The binder covered one helix of the target, a flavodoxin domain from Corynebacterium, together with the loops beside it. The helix offered small and hydrophobic side chains, with a phenylalanine near one end, while the loops added aromatic and charged groups.

Target sequence: MATVYIRYKSAYSSTRHYAERLAELLGTEAYDLSIPVPDDGEPVVVLSYVHGPKIPAATCVSELHARASAPRPLAAVAVGMTPIDVAEEKDQLLELVPAECARFYLSGDLIYSTMQAKHKAIMTSIVTALRFKPKRNQGEQNIVDSYNVDTRTMDFAQLAPIVEWATRR

The starting binder, a three-helix minibinder of 81 residues: MSKIEKLAKKLEDASDDLGENFAEYEKDPDNPEKKKKAEKYRDAAISYVRDLLKDFKDDITEDQRKSLETAFKMLTNIPFN

Structure prediction before any mutation:
Amino acid sequence: MATVYIRYKSAYSSTRHYAERLAELLGTEAYDLSIPVPDDGEPVVVLSYVHGPKIPAATCVSELHARASAPRPLAAVAVGMTPIDVAEEKDQLLELVPAECARFYLSGDLIYSTMQAKHKAIMTSIVTALRFKPKRNQGEQNIVDSYNVDTRTMDFAQLAPIVEWATRR
Amino acid sequence: MSKIEKLAKKLEDASDDLGENFAEYEKDPDNPEKKKKAEKYRDAAISYVRDLLKDFKDDITEDQRKSLETAFKMLTNIPFN
Repeated sequence: MATVYIRYKSAYSSTRHYAERLAELLGTEAYDLSIPVPDDGEPVVVLSYVHGPKIPAATCVSELHARASAPRPLAAVAVGMTPIDVAEEKDQLLELVPAECARFYLSGDLIYSTMQAKHKAIMTSIVTALRFKPKRNQGEQNIVDSYNVDTRTMDFAQLAPIVEWATRR
Repeated sequence: MSKIEKLAKKLEDASDDLGENFAEYEKDPDNPEKKKKAEKYRDAAISYVRDLLKDFKDDITEDQRKSLETAFKMLTNIPFN
């Protein structure tokens, strides 16, 4: 069991499910990132879905780093449609978070069959834009290829390095 | 980047911002500032789709055209008006 704060931002369910499973494994609760984190030096893990040039988890971790009264362990977790070995090699978070912050990548689900129409509208617009992009990275290509299909790449085993990081104290 | 690619990038960015801001609006649906911000990005995305359909009519593929038409229809039907 570890004292760690877990926060997530997700319009879609796979990031929330990873955050909830991580909380279960660590004996704590996960909350939306709108819930403040106490300034008590305890570790923080922030999870968000990767879609576009910004990663909300990276912004949150950077702000926590800047505001902390003393150094604290911070980890940013990017959930996306890129296989985790490819995401780790690209390491998009590296340029977005302070060097001392841990960075992790998870692969998520994209489930159109249960998606609310309002969210499907947004995804359809994103996919449409990507169809004009001459060279798509693997995550972007997977988003295009999985349009209107249920794609399940979530694997809770991928949380193991994050659990190890959070409990190493 | 070509003019089409620049406009498509604007569509991508507006669609990403719509996703984020619509989620914030859903958490606080009585907040008129959050509603207005999400509507701004929805309207921007619709405008870019329309511009691609109109201004590049002869330069887009049939699959791209169908995708744009579907996106236009679905974006206009997002329920917060």

All structures and binding outcomes here were computed by a model, not measured.

The binder's first helix ran from target F132 past S125 and I122 to the target's K9 and D32. Its third helix lay against target A121, T124 and T128. This starting binder served as the first working design, the standard for judging each candidate.

## Candidate 1: E24D and A45N

Binder E24 formed a salt bridge with target K9, and binder A45 just grazed target S125. Taking on E24D and A45N brought no real change in predicted binding. D24 kept the bridge, and N45 hydrogen-bonded to S125 while binder S15 stopped doing so, perhaps an even trade.

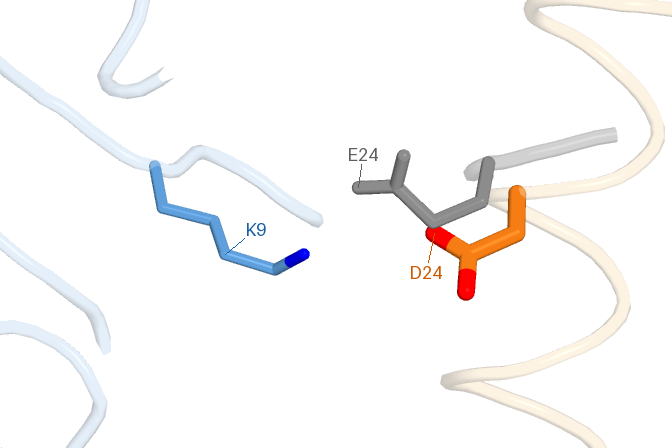
E24D beside target K9, with the old side chain gray, the new one orange and target residues blue. Each close-up shows one of several predicted models, with close polar atoms joined by dashes; some don't hold up in repeat predictions, and the text doesn't count them.

## Candidate 2: L52M and S67N

L52, on the binder's second helix, touched target F132, and S67, on the third, hydrogen-bonded to target T128 and R131. Once L52M and S67N were made, the modelled interaction was preserved. Methionine still reached F132, but asparagine lost the hydrogen bonds, suggesting that they were dispensable.

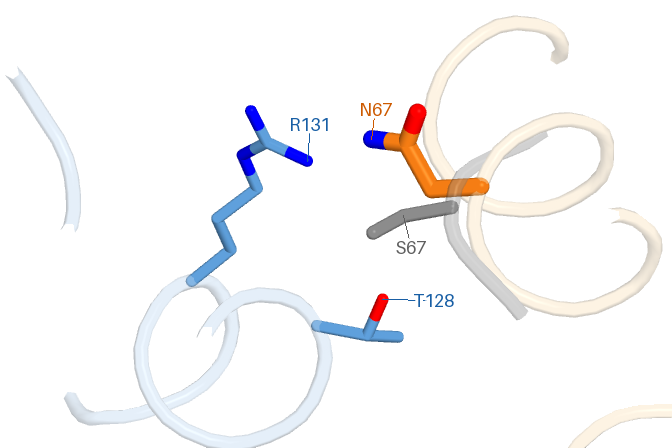
S67N with target T128 and R131.

## Candidate 3: L18I

Binder L18 rested against target I122. According to the prediction, the L18I variant bound much like the working design. Isoleucine kept that contact, so either aliphatic shape apparently served.

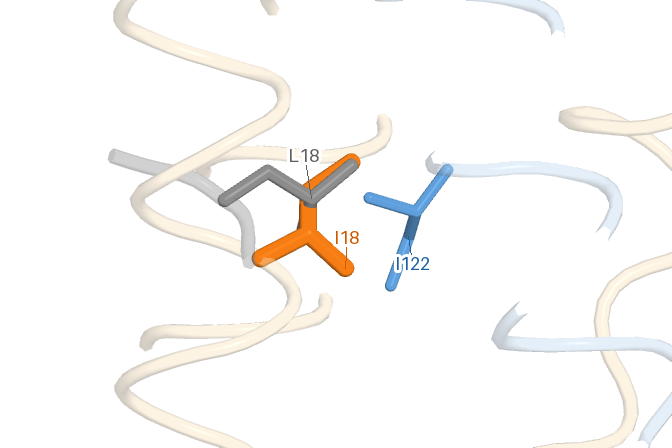
L18I beside target I122.

## Candidate 4: D16A and S67Q

Binder D16 lay against target H51, and binder S67 bonded to target T128 and R131. Predicted affinity with D16A and S67Q was essentially unaltered. Alanine still met H51 and glutamine bonded to both of serine's partners, which probably explained the tolerance.

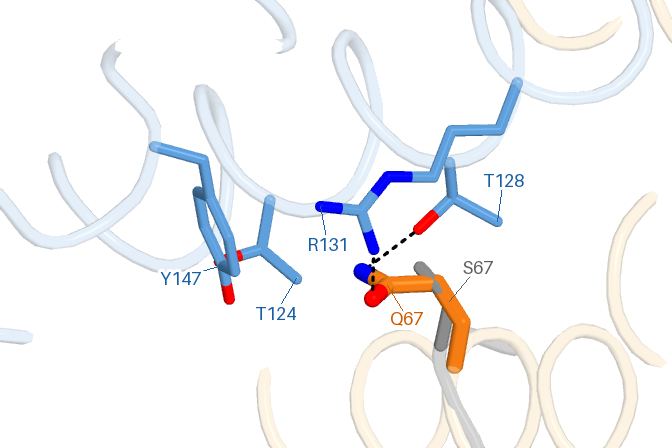
S67Q among target T124, T128, R131 and Y147.

## Candidate 5: K9R and L52T

The binder's own K9 had no steady target partner, whereas its L52 touched target F132. Adopting K9R and L52T caused a large loss of predicted binding. R9 found no partner either and T52 still met F132, so the contacts offered little explanation. A smaller, more polar threonine might have weakened the hydrophobic cluster around that ring, but neither swap was tested alone.

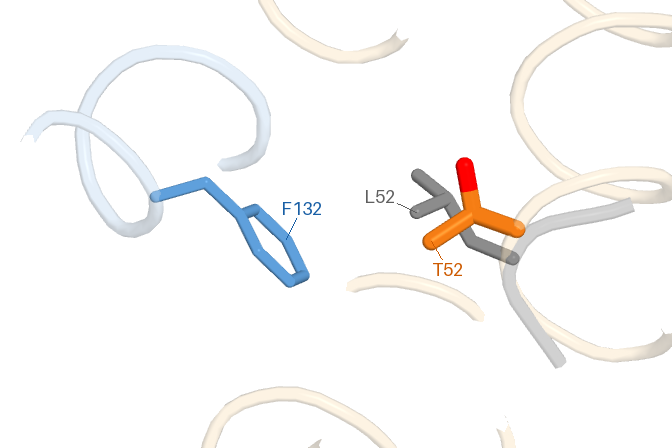
L52T beside target F132.

## Candidate 6: G19M and E20D

On the binder's first helix, G19 scarcely reached target A11 and I122, and E20 formed a salt bridge with target K9. With G19M and E20D made, the computed interaction was strengthened. Methionine spread across target A11, Y12, I122 and I126, while D20 touched K9 without the bridge. Filling the space left by glycine with a flexible, nonpolar chain seemed the likelier cause, although the swaps were never separated. Both entered the working design.

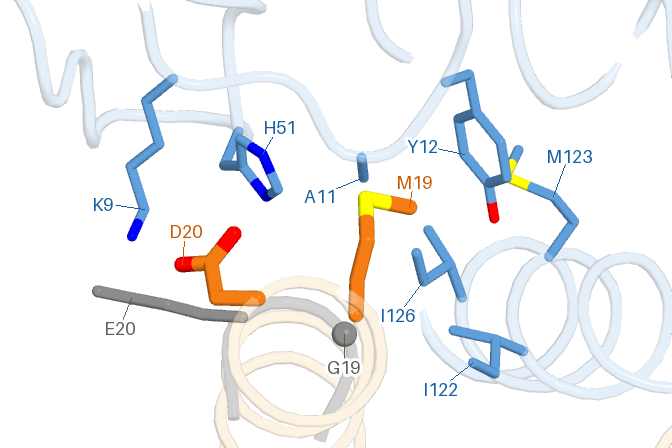
G19M and E20D with target K9, A11, Y12, I122 and I126.

## Candidate 7: D16Y

Binder D16 contacted only target H51. The prediction had the D16Y variant binding better than the working design. Tyrosine reached target H51, G52 and I126, although binder M19 drew away from target I122 and I126. The broad ring probably helped by spanning the target's loop and helix, and it was carried forward.

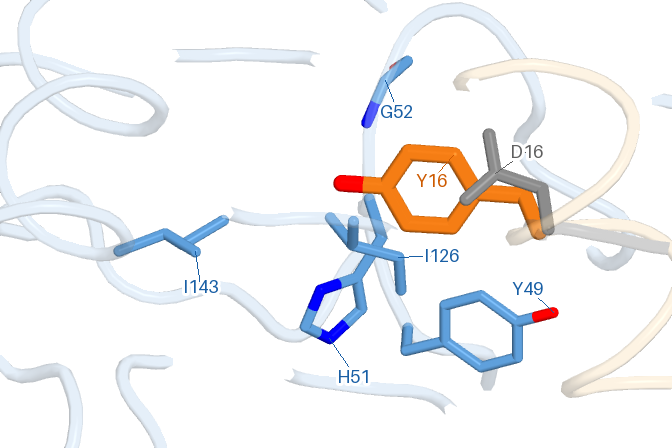
D16Y among target Y49, H51, G52 and I126.

## Candidate 8: Y16R and K27Q

Binder Y16 covered target H51, G52 and I126, and binder K27 paired with target D32. Predicted affinity with Y16R and K27Q was compromised. Arginine kept tyrosine's partners and hydrogen-bonded to the H51 backbone, but glutamine gave up the salt bridge. The cost could have come from losing the ring, the charge pair or both.

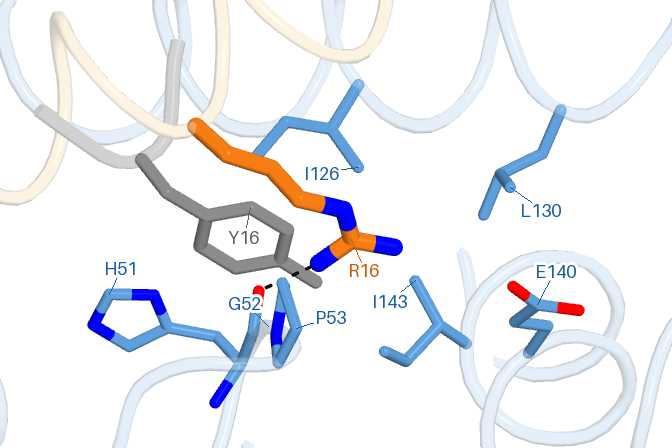
Y16R with target H51, G52, P53 and I126.

## Candidate 9: E24D

Binder E24 paired with target K9 but also sat near the negative charge of target D32. Taking on E24D alone left predicted binding about the same. The shorter aspartate held the bridge and avoided D32, so that repulsion was probably minor.

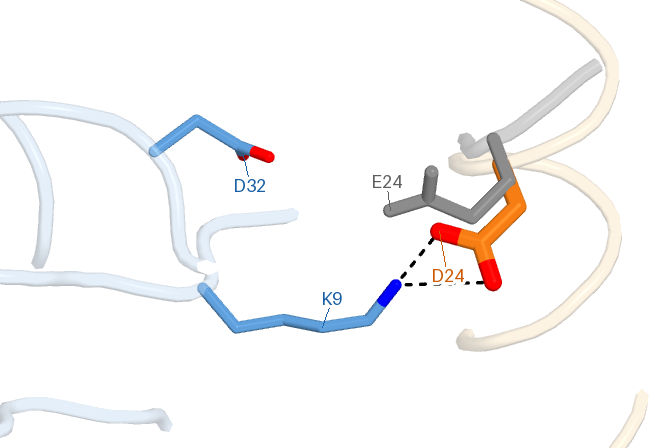
E24D with target K9 and D32.

## Candidate 10: S15Y and Y16L

Binder S15 nestled against target S125 and I126, hydrogen-bonding to the former, while binder Y16 covered target H51, G52 and I126. Once S15Y and Y16L were made, the modelled interaction was severely undermined. Y15 reached target A129 but lost the hydrogen bond, and L16 retained only H51. Crowding at one position and thinner coverage at the next may both have contributed.

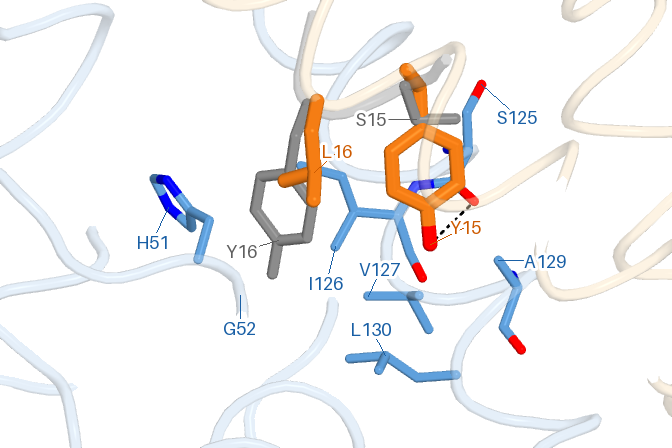
S15Y and Y16L with target H51, G52, S125, I126 and A129.

## Candidate 11: A8R and F22Q

Binder A8 touched target F132, and binder F22 lay across target K118, H119 and I122. By the prediction, the variant with A8R and F22Q bound about as well as the working design. Arginine gained a hydrogen bond to the backbone of target A129 but approached the target's positive K133, and glutamine kept only I122. Gains and losses may have cancelled.

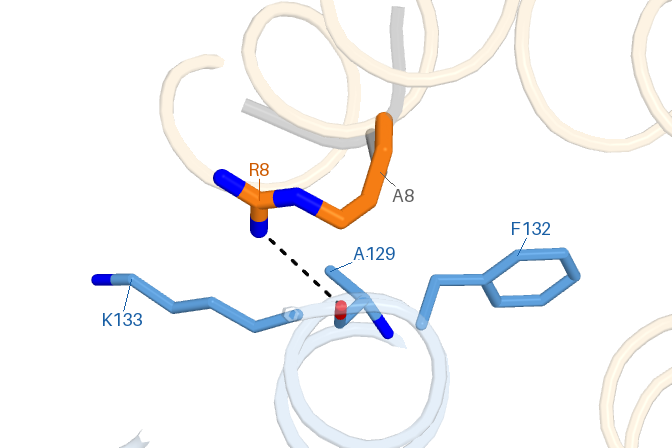
A8R with target A129, F132 and K133.

## Candidate 12: E24D and I60K

Binder E24 bridged to target K9, and I60, in a binder loop, leaned on target F132. Expected affinity with E24D and I60K was little changed. Both contacts survived, with lysine's methylene groups presumably standing in for isoleucine.

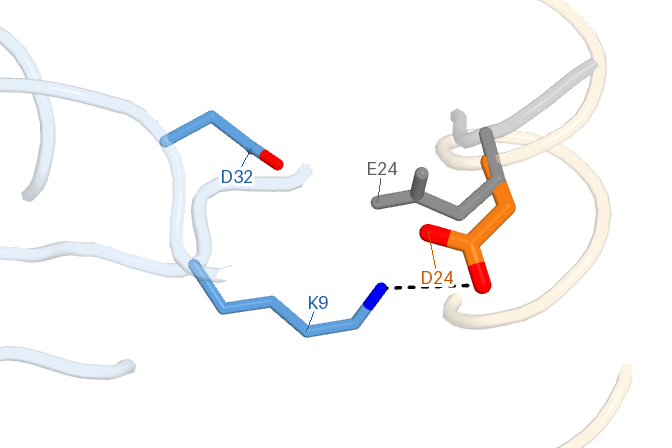
E24D near target K9 and D32.

## Candidate 13: D17N

Binder D17 formed a salt bridge with target K54. Adopting D17N made no appreciable difference to predicted binding. The neutral asparagine had no lasting target contact, which suggested that the bridge contributed little.

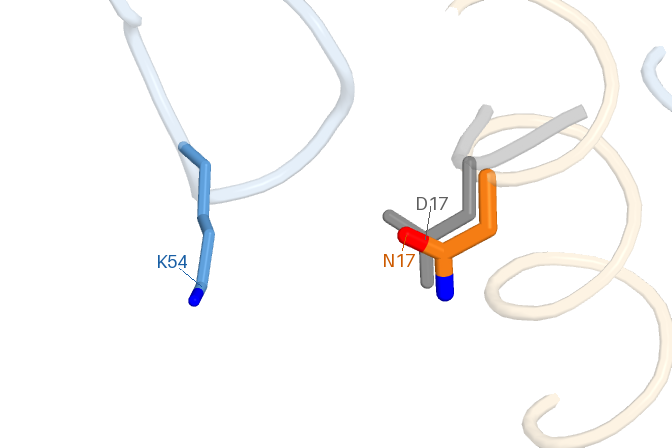
D17N beside target K54.

## Candidate 14: S15F

Binder S15, hydrogen-bonded to target S125 and touching I126, was now changed by itself. With S15F made, the computed interaction was weakened. The ring touched target S125, I126 and A129 but could not supply the hydrogen bond. As with tyrosine, extra bulk seemed a poor substitute for a small hydroxyl group so close to the target helix.

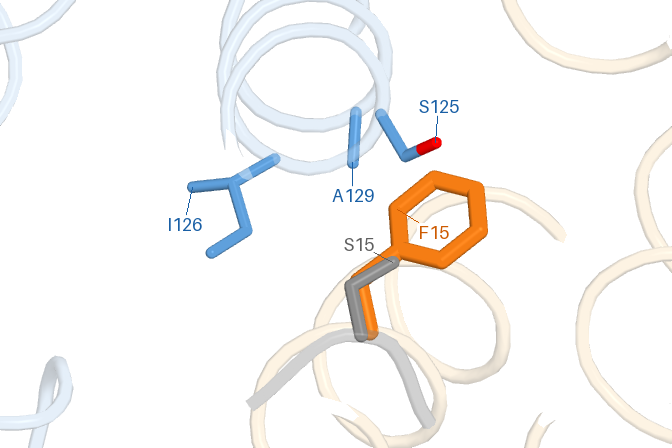
S15F against target S125, I126 and A129.

## Candidate 15: D13M and E24D

Binder D13 had no consistent target contact, and binder E24 paired with target K9 near D32. According to the prediction, the variant with D13M and E24D bound better than the working design. Methionine reached target P53, and D24 kept the bridge. Because E24D alone had been neutral in the same background, the gain probably depended on M13, whose nonpolar chain would suit a proline ring. Both swaps were carried forward.

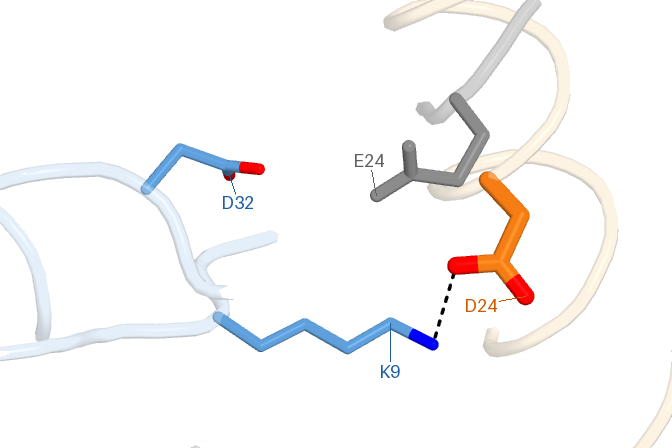
E24D alongside target K9 and D32.

## Candidate 16: E12L and R50E

Binder E12 touched target A129 and L130, paired with K133 and lay near the like-charged E140, while binder R50 had no steady target contact. Predicted affinity with E12L and R50E was essentially unaltered. Leucine met target I126, A129 and L130, and E50 remained unengaged. Hydrophobic contact and relief of repulsion may have offset the lost bridge.

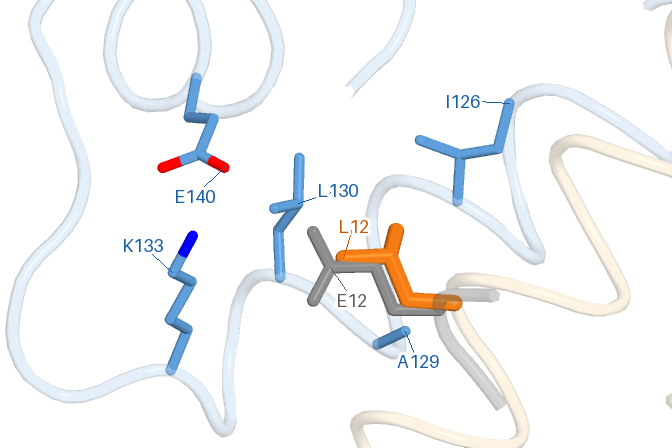
E12L among target I126, A129, L130, K133 and E140.

## Candidate 17: M74K

M74, on the binder's third helix, lay against target K120, A121 and T124. Taking on M74K brought a large loss of predicted binding. The binder could no longer be placed reliably, so its new contacts were unknown. Plausibly, a positive charge was costly in a nonpolar contact next to K120.

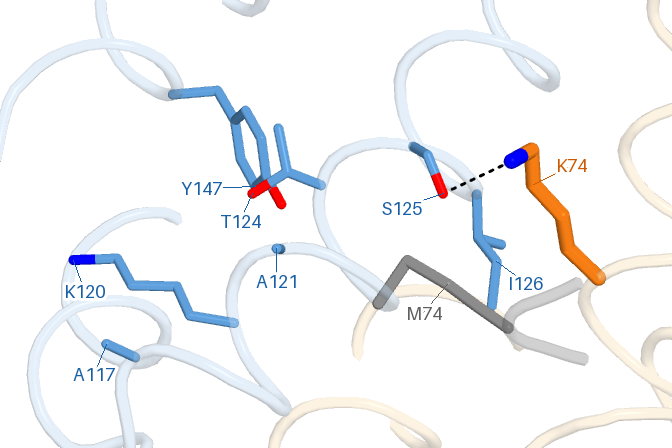
M74K with target K120, A121 and T124.

## Candidate 18: E12L and K27A

Binder E12 and K27 formed salt bridges with target K133 and D32, respectively. Once E12L and K27A were made, the modelled interaction was preserved. Leucine again met target I126, A129 and L130, alanine hardly reached D32, and binder M13 slipped off target P53. Neither bridge appeared essential, which hinted that Y16R had been the costly swap in candidate 8.

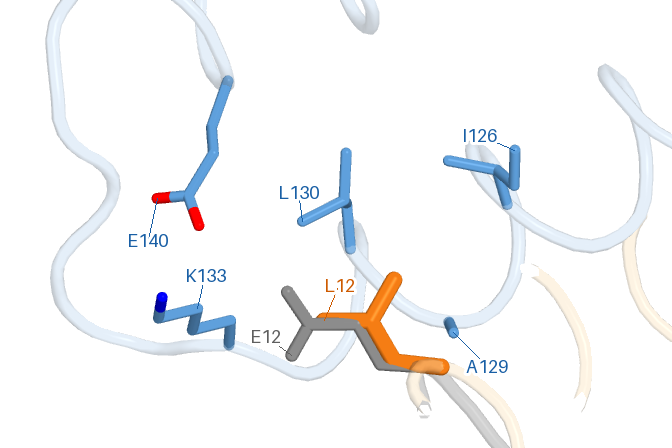
E12L with target I126, A129, L130, K133 and E140.

## The resulting design

The best design was candidate 15, which carried D13M, D16Y, G19M, E20D and E24D. It was predicted to bind far better than the start, with a confidently modelled interface.

Final sequence: MSKIEKLAKKLEMASYDLMDNFADYEKDPDNPEKKKKAEKYRDAAISYVRDLLKDFKDDITEDQRKSLETAFKMLTNIPFN

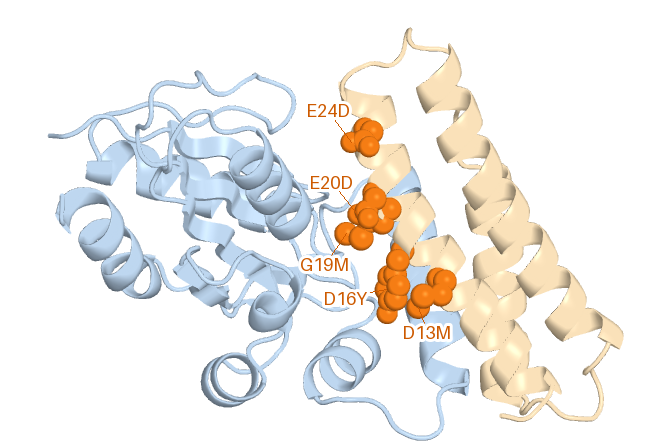
The final complex, with the target pale blue, the binder pale orange and side chains that differ from the start as orange spheres.

The predictions favored large, mostly nonpolar side chains where the binder's first helix faced the target's loops. In the final model, binder Y16 covered target H51, G52, P53 and I126, binder M19 had settled against target Y12, Y49 and H51, and binder M13 met target P53. The evidence was cleanest for tyrosine, since each methionine arrived with another swap.

Along the target helix, the predictions favored keeping the binder's small, hydrogen-bonding S15 and its hydrophobic M74. Leucine or isoleucine served at binder position 18, and leucine or methionine at 52. Position 67 accepted several polar side chains, position 24 took either acid opposite target K9, and the salt bridges from binder positions 12, 17 and 27 seemed expendable. The changes to avoid were an aromatic ring at 15 and lysine at 74, along with the paired swaps that replaced Y16 or combined K9R with L52T.